User: What is the target?

Advisor: An anti-sigma factor antagonist from an uncultured Sulfurovum species, possibly a single domain of it.

User: The binder is a nanobody, numbered sequentially rather than by an antibody scheme.

Target: MTKITQVENSKQIIVDIKRKKLDVSNMKALKDDILKVIGEENHHLIINLKEVEFIDSSGLSVLISVFKHLKTLEGSLELSALNEQPIELLEITQLDKIFTITEASN

Starting nanobody: QVQLQESGGGLVQAGGSLRLSCAVSGSVHGILFLDWYRQAPGKQRELVASLNFVDTPKYADSVKGRFTITRDNAKNTVYLQMNSLKPEDTAVYYCHALDLIIGSDRPAEHYWGQGTQVTVSS

Structure prediction before any mutation:
Amino acid sequence: MTKITQVENSKQIIVDIKRKKLDVSNMKALKDDILKVIGEENHHLIINLKEVEFIDSSGLSVLISVFKHLKTLEGSLELSALNEQPIELLEITQLDKIFTITEASN
Amino acid sequence: QVQLQESGGGLVQAGGSLRLSCAVSGSVHGILFLDWYRQAPGKQRELVASLNFVDTPKYADSVKGRFTITRDNAKNTVYLQMNSLKPEDTAVYYCHALDLIIGSDRPAEHYWGQGTQVTVSS
């Protein structure tokens, strides 16, 4: 479901989501995986969404929960490589004003 | 469904203060933004203050430093403290919520209160 990469000489961790959809069918397992990665030491996450073509409101709730958790740890969350539908979802919900969004190659 | 009810409007002299309240009901775990908007006669409705789901506020430039948005989760109420009021603050003030809808093809819905009048005399 996920692939974890530590950024060299950094406290940042890249979490690659290895699913085409984030929805109710996988949201709980994904949330648990990400929270375990954060643990006590990894407070600066980059979630790579390159493979994710669709997110519904259930999948979005995972990103919200992770953001809240990282804020309590004075950490950071970055979302990278968003496809068209996830971008539109963030715009409709106005979460594009809250999340840090970057492009890995562009 | 989210229901919003404003109170606390009224007539106040310039330089005075008012606190608006918005009682929030009907949603348990989905509100992304709680906001105050205002609409003066003949003008478009404008954002005044916004509180996101991690309680970070944002303000319109015209009210920055004078208005404060806060929330009391125990009372399910959002407040707008308005200090150093000016005649140009005269408007109907509306509470607004953007609520996340789990399991819907519409991921979020907008909800509005009925509004409360604020009148600032010179």
């Amino acid at each position: 479901m996920t692939k974890i990469t530590q950024v060299e000489n950094s406290k940042q961790i890249i979490v690659d989501i290895k699913r085409k959809k984030l929805d109710v069918s996988n949201m709980k397992a994904l949330k648990d995986d990400i929270l375990k990665v954060i643990g006590e030491e990894n407070h600066h996450l980059i979630i790579n969404l390159k493979e994710v073509e669709f997110i519904d409101s259930s999948g979005l709730s995972v990103l919200i929960s992770v953001f809240k958790h990282l804020k309590t740890l004075e950490g950071s969350l970055e979302l990278s490589a968003l496809n068209e539908q996830p971008i539109e979802l963030l715009e409709i919900t106005q979460l594009d004003k809250i999340f840090t969004i970057t492009e890995a190659s562009n | 469904q989210v229901q919003l009810q404003e109170s606390g409007g009224g007539l106040v002299q310039a330089g005075g203060s008012l606190r608006l309240s918005c009682a929030v009901s009907g949603s348990v775990h989905g509100i992304l933004f709680l906001d105050w908007y205002r609409q003066a006669p003949g003008k478009q409705r404008e954002l005044v203050a916004s509180l996101n789901f991690v309680d970070t506020p944002k303000y319109a430039d015209s009210v920055k430093g004078r208005f404060t948005i806060t929330r009391d989760n125990a009372k399910n109420t959002v407040y707008l403290q308005m200090n150093s009021l000016k005649p140009e603050d005269t408007a109907v003030y509306y509470c607004h919520a953007l609520d996340l809808i789990i399991g819907s093809d519409r991921p979020a819905e907008h909800y509005w209160g009925q509004g409360t009048q604020v009148t600032v005399s010179s």

Where is the site?

Advisor: On a mostly helical surface, including the target's Ser57, Ile64, Phe67, Leu95 and Ile98. All structures and binding outcomes here are computed, not measured.

User: The first mutant changes the nanobody's asparagine 52 to valine, in CDR2. Asn52 rests against target Ile98. Is the replacement enhancing, neutral or detrimental?

Advisor: Strongly detrimental in the prediction, with no reliable pose. Despite its hydrophobic neighbor, this position may need a polar group.

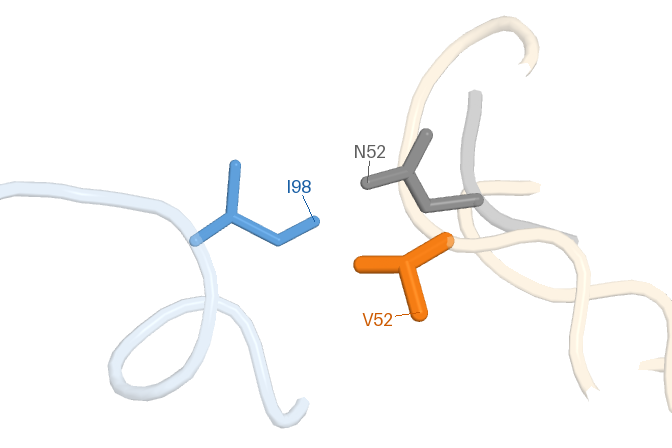
Asparagine 52 to valine overlaid on the earlier pose near Ile98, with old side chain gray, new orange and target blue. The close-ups each come from a single predicted structure, whose polar contacts are dashed; some don't hold up in repeat predictions, and the text doesn't count them.

User: Next are phenylalanine 53 to tyrosine and valine 54 to isoleucine. Phe53 contacts target Ile64, Phe67, Lys68, Leu95 and Ile98; Val54 contacts Phe67, Lys68 and Lys71. Would dropping this mutant mean missing a better binder?

Advisor: No, predicted binding falls sharply, and the pose is uncertain. A hydroxyl may not suit that greasy patch, or isoleucine may crowd it.

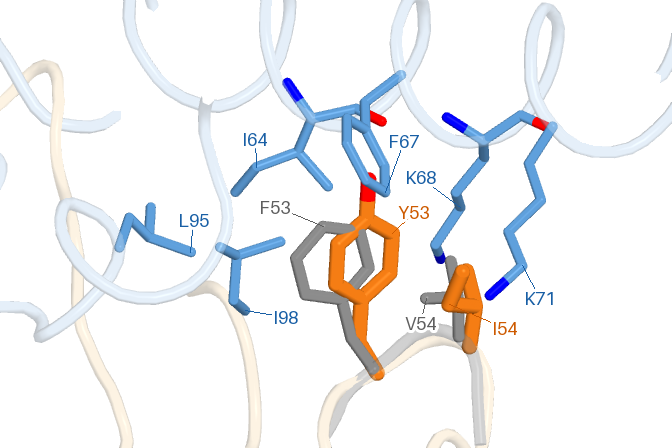
Phenylalanine 53 to tyrosine and valine 54 to isoleucine overlaid on the earlier pose, near Phe67 and Lys68.

User: What is expected from asparagine 52 to aspartate, beside target Ile98, with arginine 106 to proline, at a CDR3 position lacking steady contact?

Advisor: Enhanced binding, so both carry forward. Asp52 stays against Ile98, Pro106 grazes target Ile92, and the nanobody's Pro107 loses target Thr93. Aspartate preserves asparagine's shape and proline may stiffen the loop; either could help.

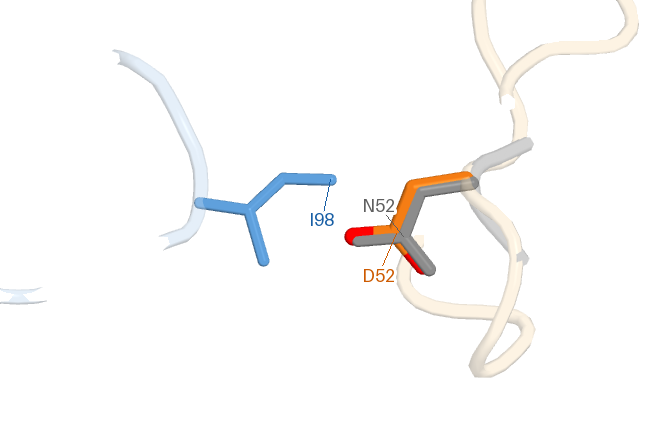
Asparagine 52 to aspartate, beside Ile98.

User: Can aspartate 52 to proline with leucine 98 to asparagine out-bind the best design so far? Asp52 meets target Ile98, while the nanobody's Leu98 lies against target Thr93 and Gln94.

Advisor: No, it is predicted to fall far short, without a dependable pose. Proline may distort CDR2, and asparagine gives up hydrophobic packing.

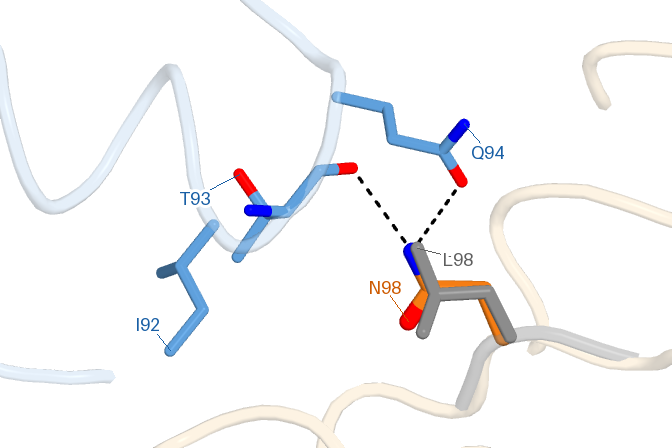
Leucine 98 to asparagine, with Ile92, Thr93 and Gln94.

User: How do phenylalanine 33 to aspartate and leucine 100 to serine change affinity? Phe33, in CDR1, covers target Gln94 and Ile98; Leu100 brushes Ser57, Leu60, Ile64 and Thr93.

Advisor: They probably lower it greatly; the model cannot place this mutant reliably. Both remove nonpolar surface, a plausible cause.

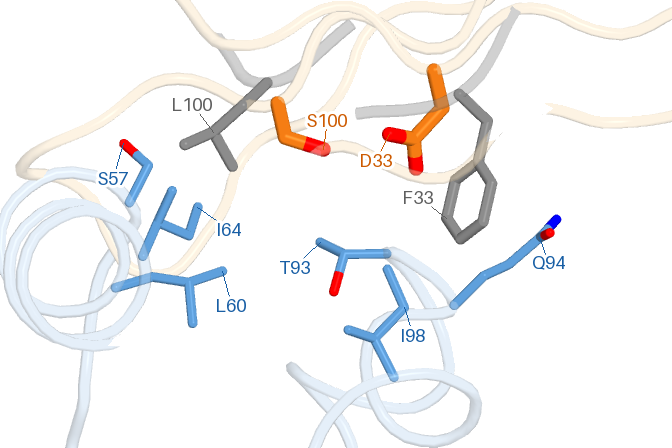
Phenylalanine 33 to aspartate and leucine 100 to serine overlaid on the earlier pose, near Ile64, Gln94 and Ile98.

User: Classify aspartate 52 to alanine with isoleucine 101 to threonine. Asp52 adjoins target Ile98, and Ile101 makes a backbone hydrogen bond to target Ser57.

Advisor: Predicted to be very detrimental, with no trustworthy pose. Threonine keeps the backbone atoms, so the lost polar group at 52 or lost bulk at 101 may be responsible.

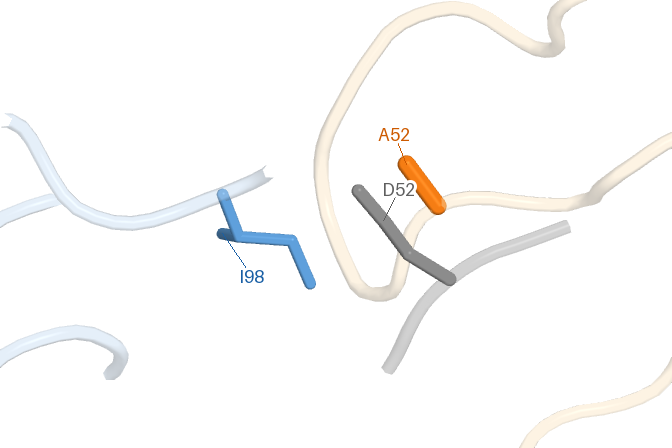
Aspartate 52 to alanine overlaid on the earlier pose, beside Ile98.

User: Leu32 nestles against target Leu95. Would I miss a better binder by skipping leucine 32 to tyrosine?

Advisor: No, modelled binding declines steeply and no convincing pose emerges. This single replacement suggests there is little room for a large ring with a polar tip.

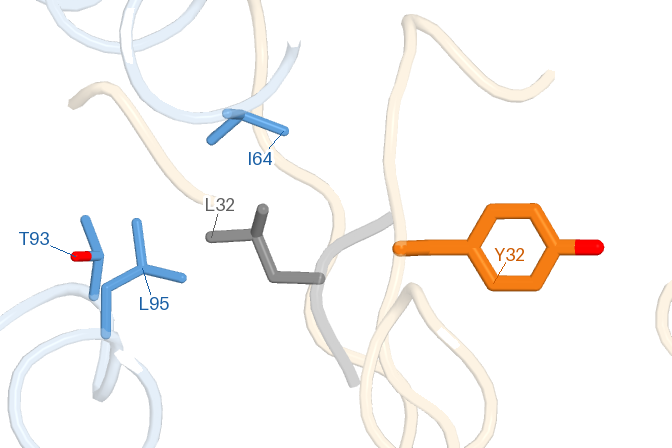
Leucine 32 to tyrosine, with Ile64, Thr93 and Leu95.

User: What should I expect from phenylalanine 53 to tryptophan with lysine 58 to glutamate? Phe53 sits in the target's patch around Phe67, and Lys58 hydrogen-bonds to the backbone of target Lys97.

Advisor: Much weaker predicted binding, and an unresolved pose. Tryptophan may be too large, while glutamate cannot donate that hydrogen bond.

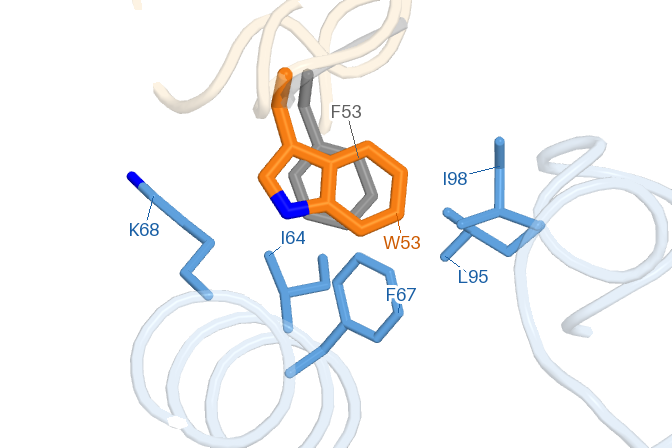
Phenylalanine 53 to tryptophan, among Ile64, Phe67, Lys68, Leu95 and Ile98.

User: Can leucine 100 to glutamine with proline 107 to tyrosine beat the best design so far? Leu100 lightly meets target Ser57, Leu60, Ile64 and Thr93; Pro107 presses on Ser57, Leu89 and Ile92.

Advisor: No, it trails badly in the prediction, with no settled pose. Added polarity at 100 or losing proline's compact, rigid ring could unseat CDR3.

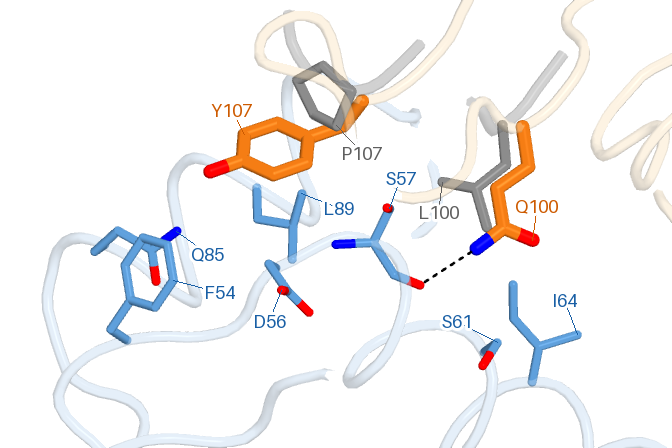
Leucine 100 to glutamine and proline 107 to tyrosine, with Ser57, Ile64 and Leu89.

User: How do lysine 58 to arginine and isoleucine 101 to leucine affect affinity? The old residues hydrogen-bond to target Lys97 and Ser57, respectively.

Advisor: They probably raise it, and both are kept. Leu101 retains the backbone bond, while Arg58 trades its bond for light contact with target Lys97 and Ile98. These contacts don't explain the gain.

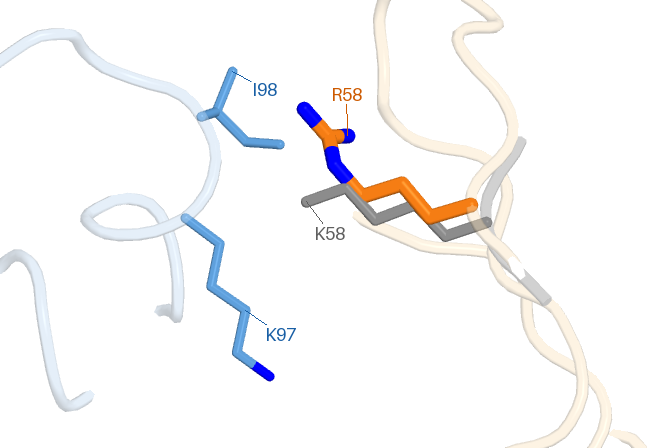
Lysine 58 to arginine, near Lys97 and Ile98.

User: Are leucine 101 to alanine and isoleucine 102 to tyrosine enhancing, neutral or detrimental? Leu101 bonds to target Ser57; Ile102 skims Ser57, Ser58 and Ser61.

Advisor: Detrimental, by prediction. Tyr102 lies against Ser57 and Ser58, but the nanobody's residues 101 and 103 lose their backbone bonds to Ser57, and its Pro107 leaves target Ile92. The loop seems to shift, costing more than the ring adds.

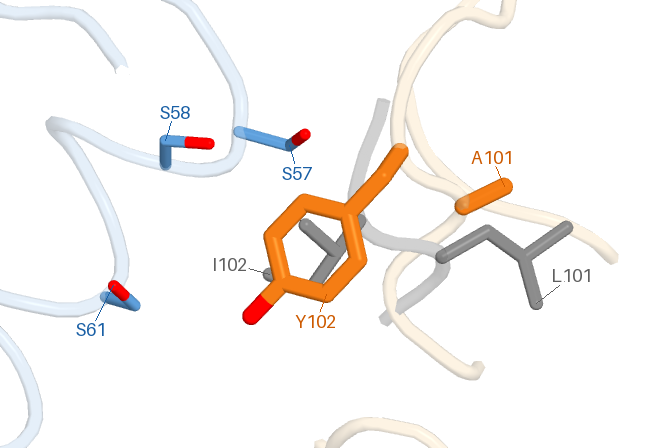
Leucine 101 to alanine and isoleucine 102 to tyrosine, with Ser57, Ser58 and Ser61.

User: Is phenylalanine 33 to arginine with leucine 101 to lysine worth keeping? Phe33 covers target Gln94 and Ile98, and Leu101 bonds to Ser57.

Advisor: No, computed binding drops heavily. Arg33 hydrogen-bonds to Gln94 but loses Ile98, and Lys101 only grazes Ser57. Elsewhere, Val54 gains a backbone bond to target Lys71 and Ala108 settles on target Thr93, while Pro107 loses Ile92. The gains apparently cannot offset the lost packing and Ser57 bond.

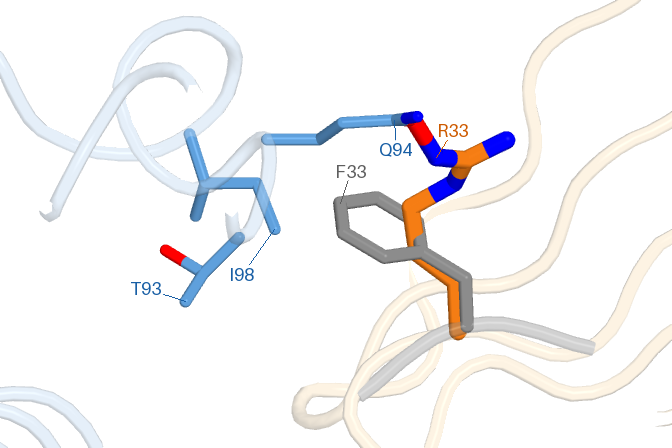
Phenylalanine 33 to arginine, with Thr93, Gln94 and Ile98.

User: What is the expected effect of aspartate 52 to glutamate, beside target Ile98, with serine 104 to threonine, where serine just reaches target Ser57?

Advisor: Greatly diminished binding, with no credible pose. Glutamate keeps the charge, so length may matter at 52, though threonine could contribute.

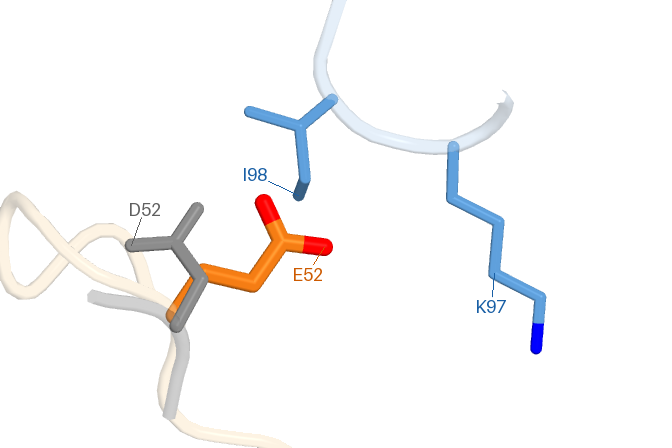
Aspartate 52 to glutamate overlaid on the earlier pose, near Lys97 and Ile98.

User: Can alanine 108 to valine with glutamate 109 to alanine outdo the best design so far? Ala108 brushes target Thr93; Glu109 has no lasting contact.

Advisor: Yes, the model says it can, and both carry forward. Val108 packs against Thr93, perhaps filling a gap, while Ala109 stays clear. Neither is tested alone.

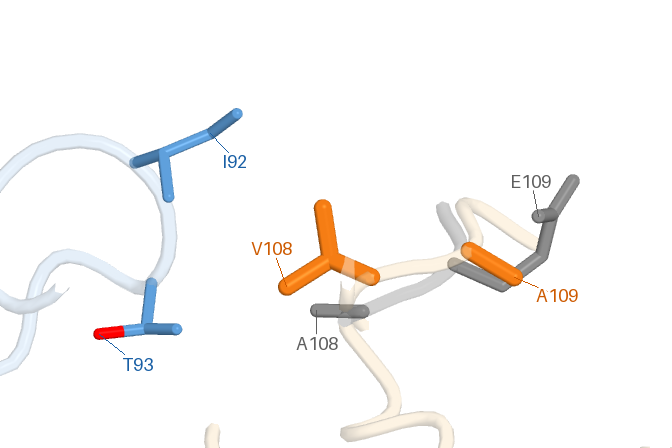
Alanine 108 to valine and glutamate 109 to alanine, with Ile92 and Thr93.

User: Asp105 makes no steady target contact. How does aspartate 105 to arginine change affinity?

Advisor: It probably raises it, so it stays. Arg105 makes no steady contact either; overall charge or loop shape might account for the gain.

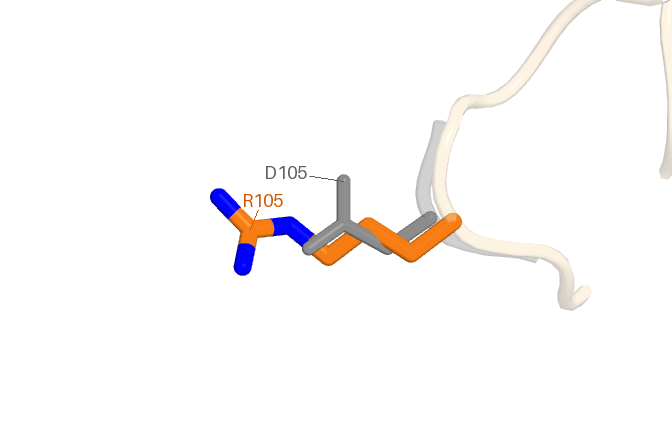
Aspartate 105 to arginine, with no target residue close enough to draw.

User: Ser104 now lacks steady contact. How would you classify serine 104 to alanine?

Advisor: Neutral in the prediction, so serine remains. Ala104 faintly touches target Ser57, and the hydroxyl seems dispensable.

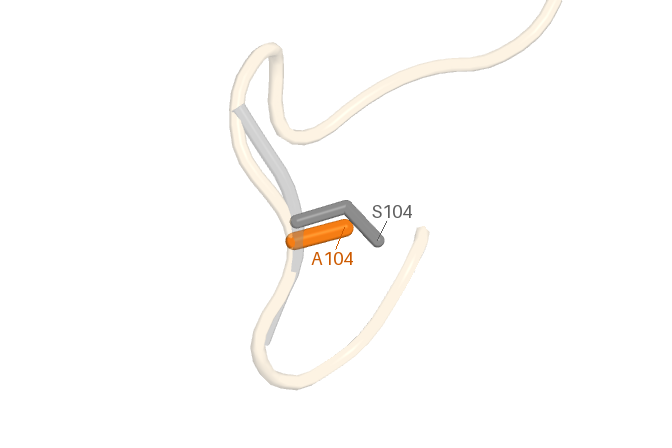
Serine 104 to alanine, with no target residue close enough to draw.

User: Would I miss anything by dropping valine 28 to isoleucine with serine 104 to alanine? Neither old residue holds a target contact.

Advisor: No, it is predicted to bind about the same and is not adopted. Both new residues stay off the target, which likely explains the tie.

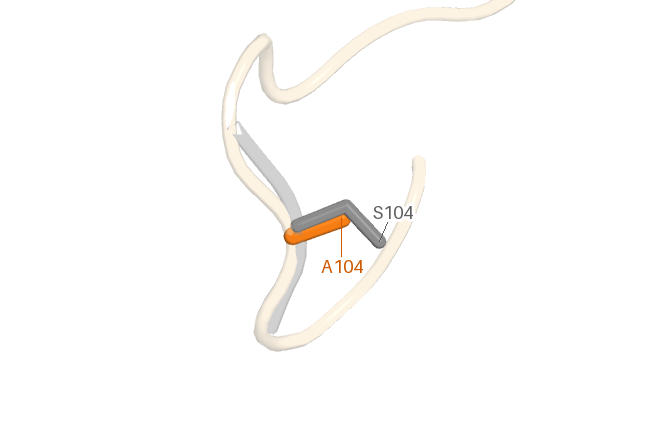
Serine 104 to alanine in the double mutant, with no target residue close enough to draw.

User: Which design is best overall?

Advisor: The one carrying Asp52, Arg58, Leu101, Arg105, Pro106, Val108 and Ala109. It has a confident modelled interface and is predicted to bind far better than the start.

Final nanobody: QVQLQESGGGLVQAGGSLRLSCAVSGSVHGILFLDWYRQAPGKQRELVASLDFVDTPRYADSVKGRFTITRDNAKNTVYLQMNSLKPEDTAVYYCHALDLLIGSRPPVAHYWGQGTQVTVSS

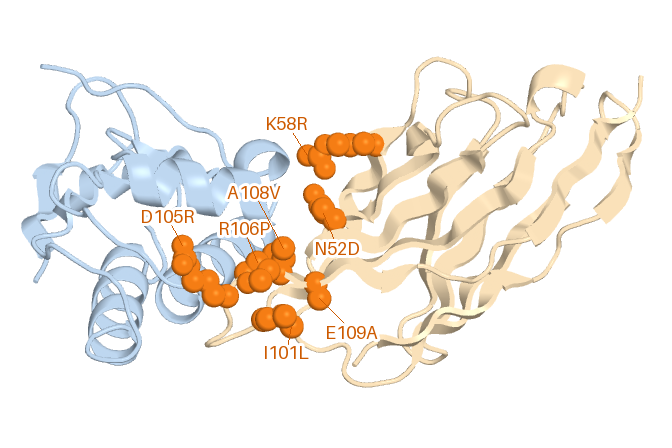
The final complex, target pale blue and nanobody pale orange, with changed side chains as orange spheres.

User: What does this target want from a binder?

Advisor: The predictions favor a snug hydrophobic core: the nanobody's Leu32 on target Leu95, Phe33 on Gln94 and Ile98, and Phe53 and Val54 around Phe67. Position 52 does best short and polar, and the nanobody's Thr56 hydrogen-bonds to target Lys71.

In CDR3, they favor aliphatic residues at 98 and 108 against target Thr93, and at 100 to 102 along Ser57, with the backbone bond from 101 intact. Pro107 covers target Leu89 and Ile92, and arginine is preferred over aspartate at 105.

They disfavor larger rings at 32 or 53, charges at 33, and polar side chains at 98, 100 or 101, though most of that evidence comes from paired replacements.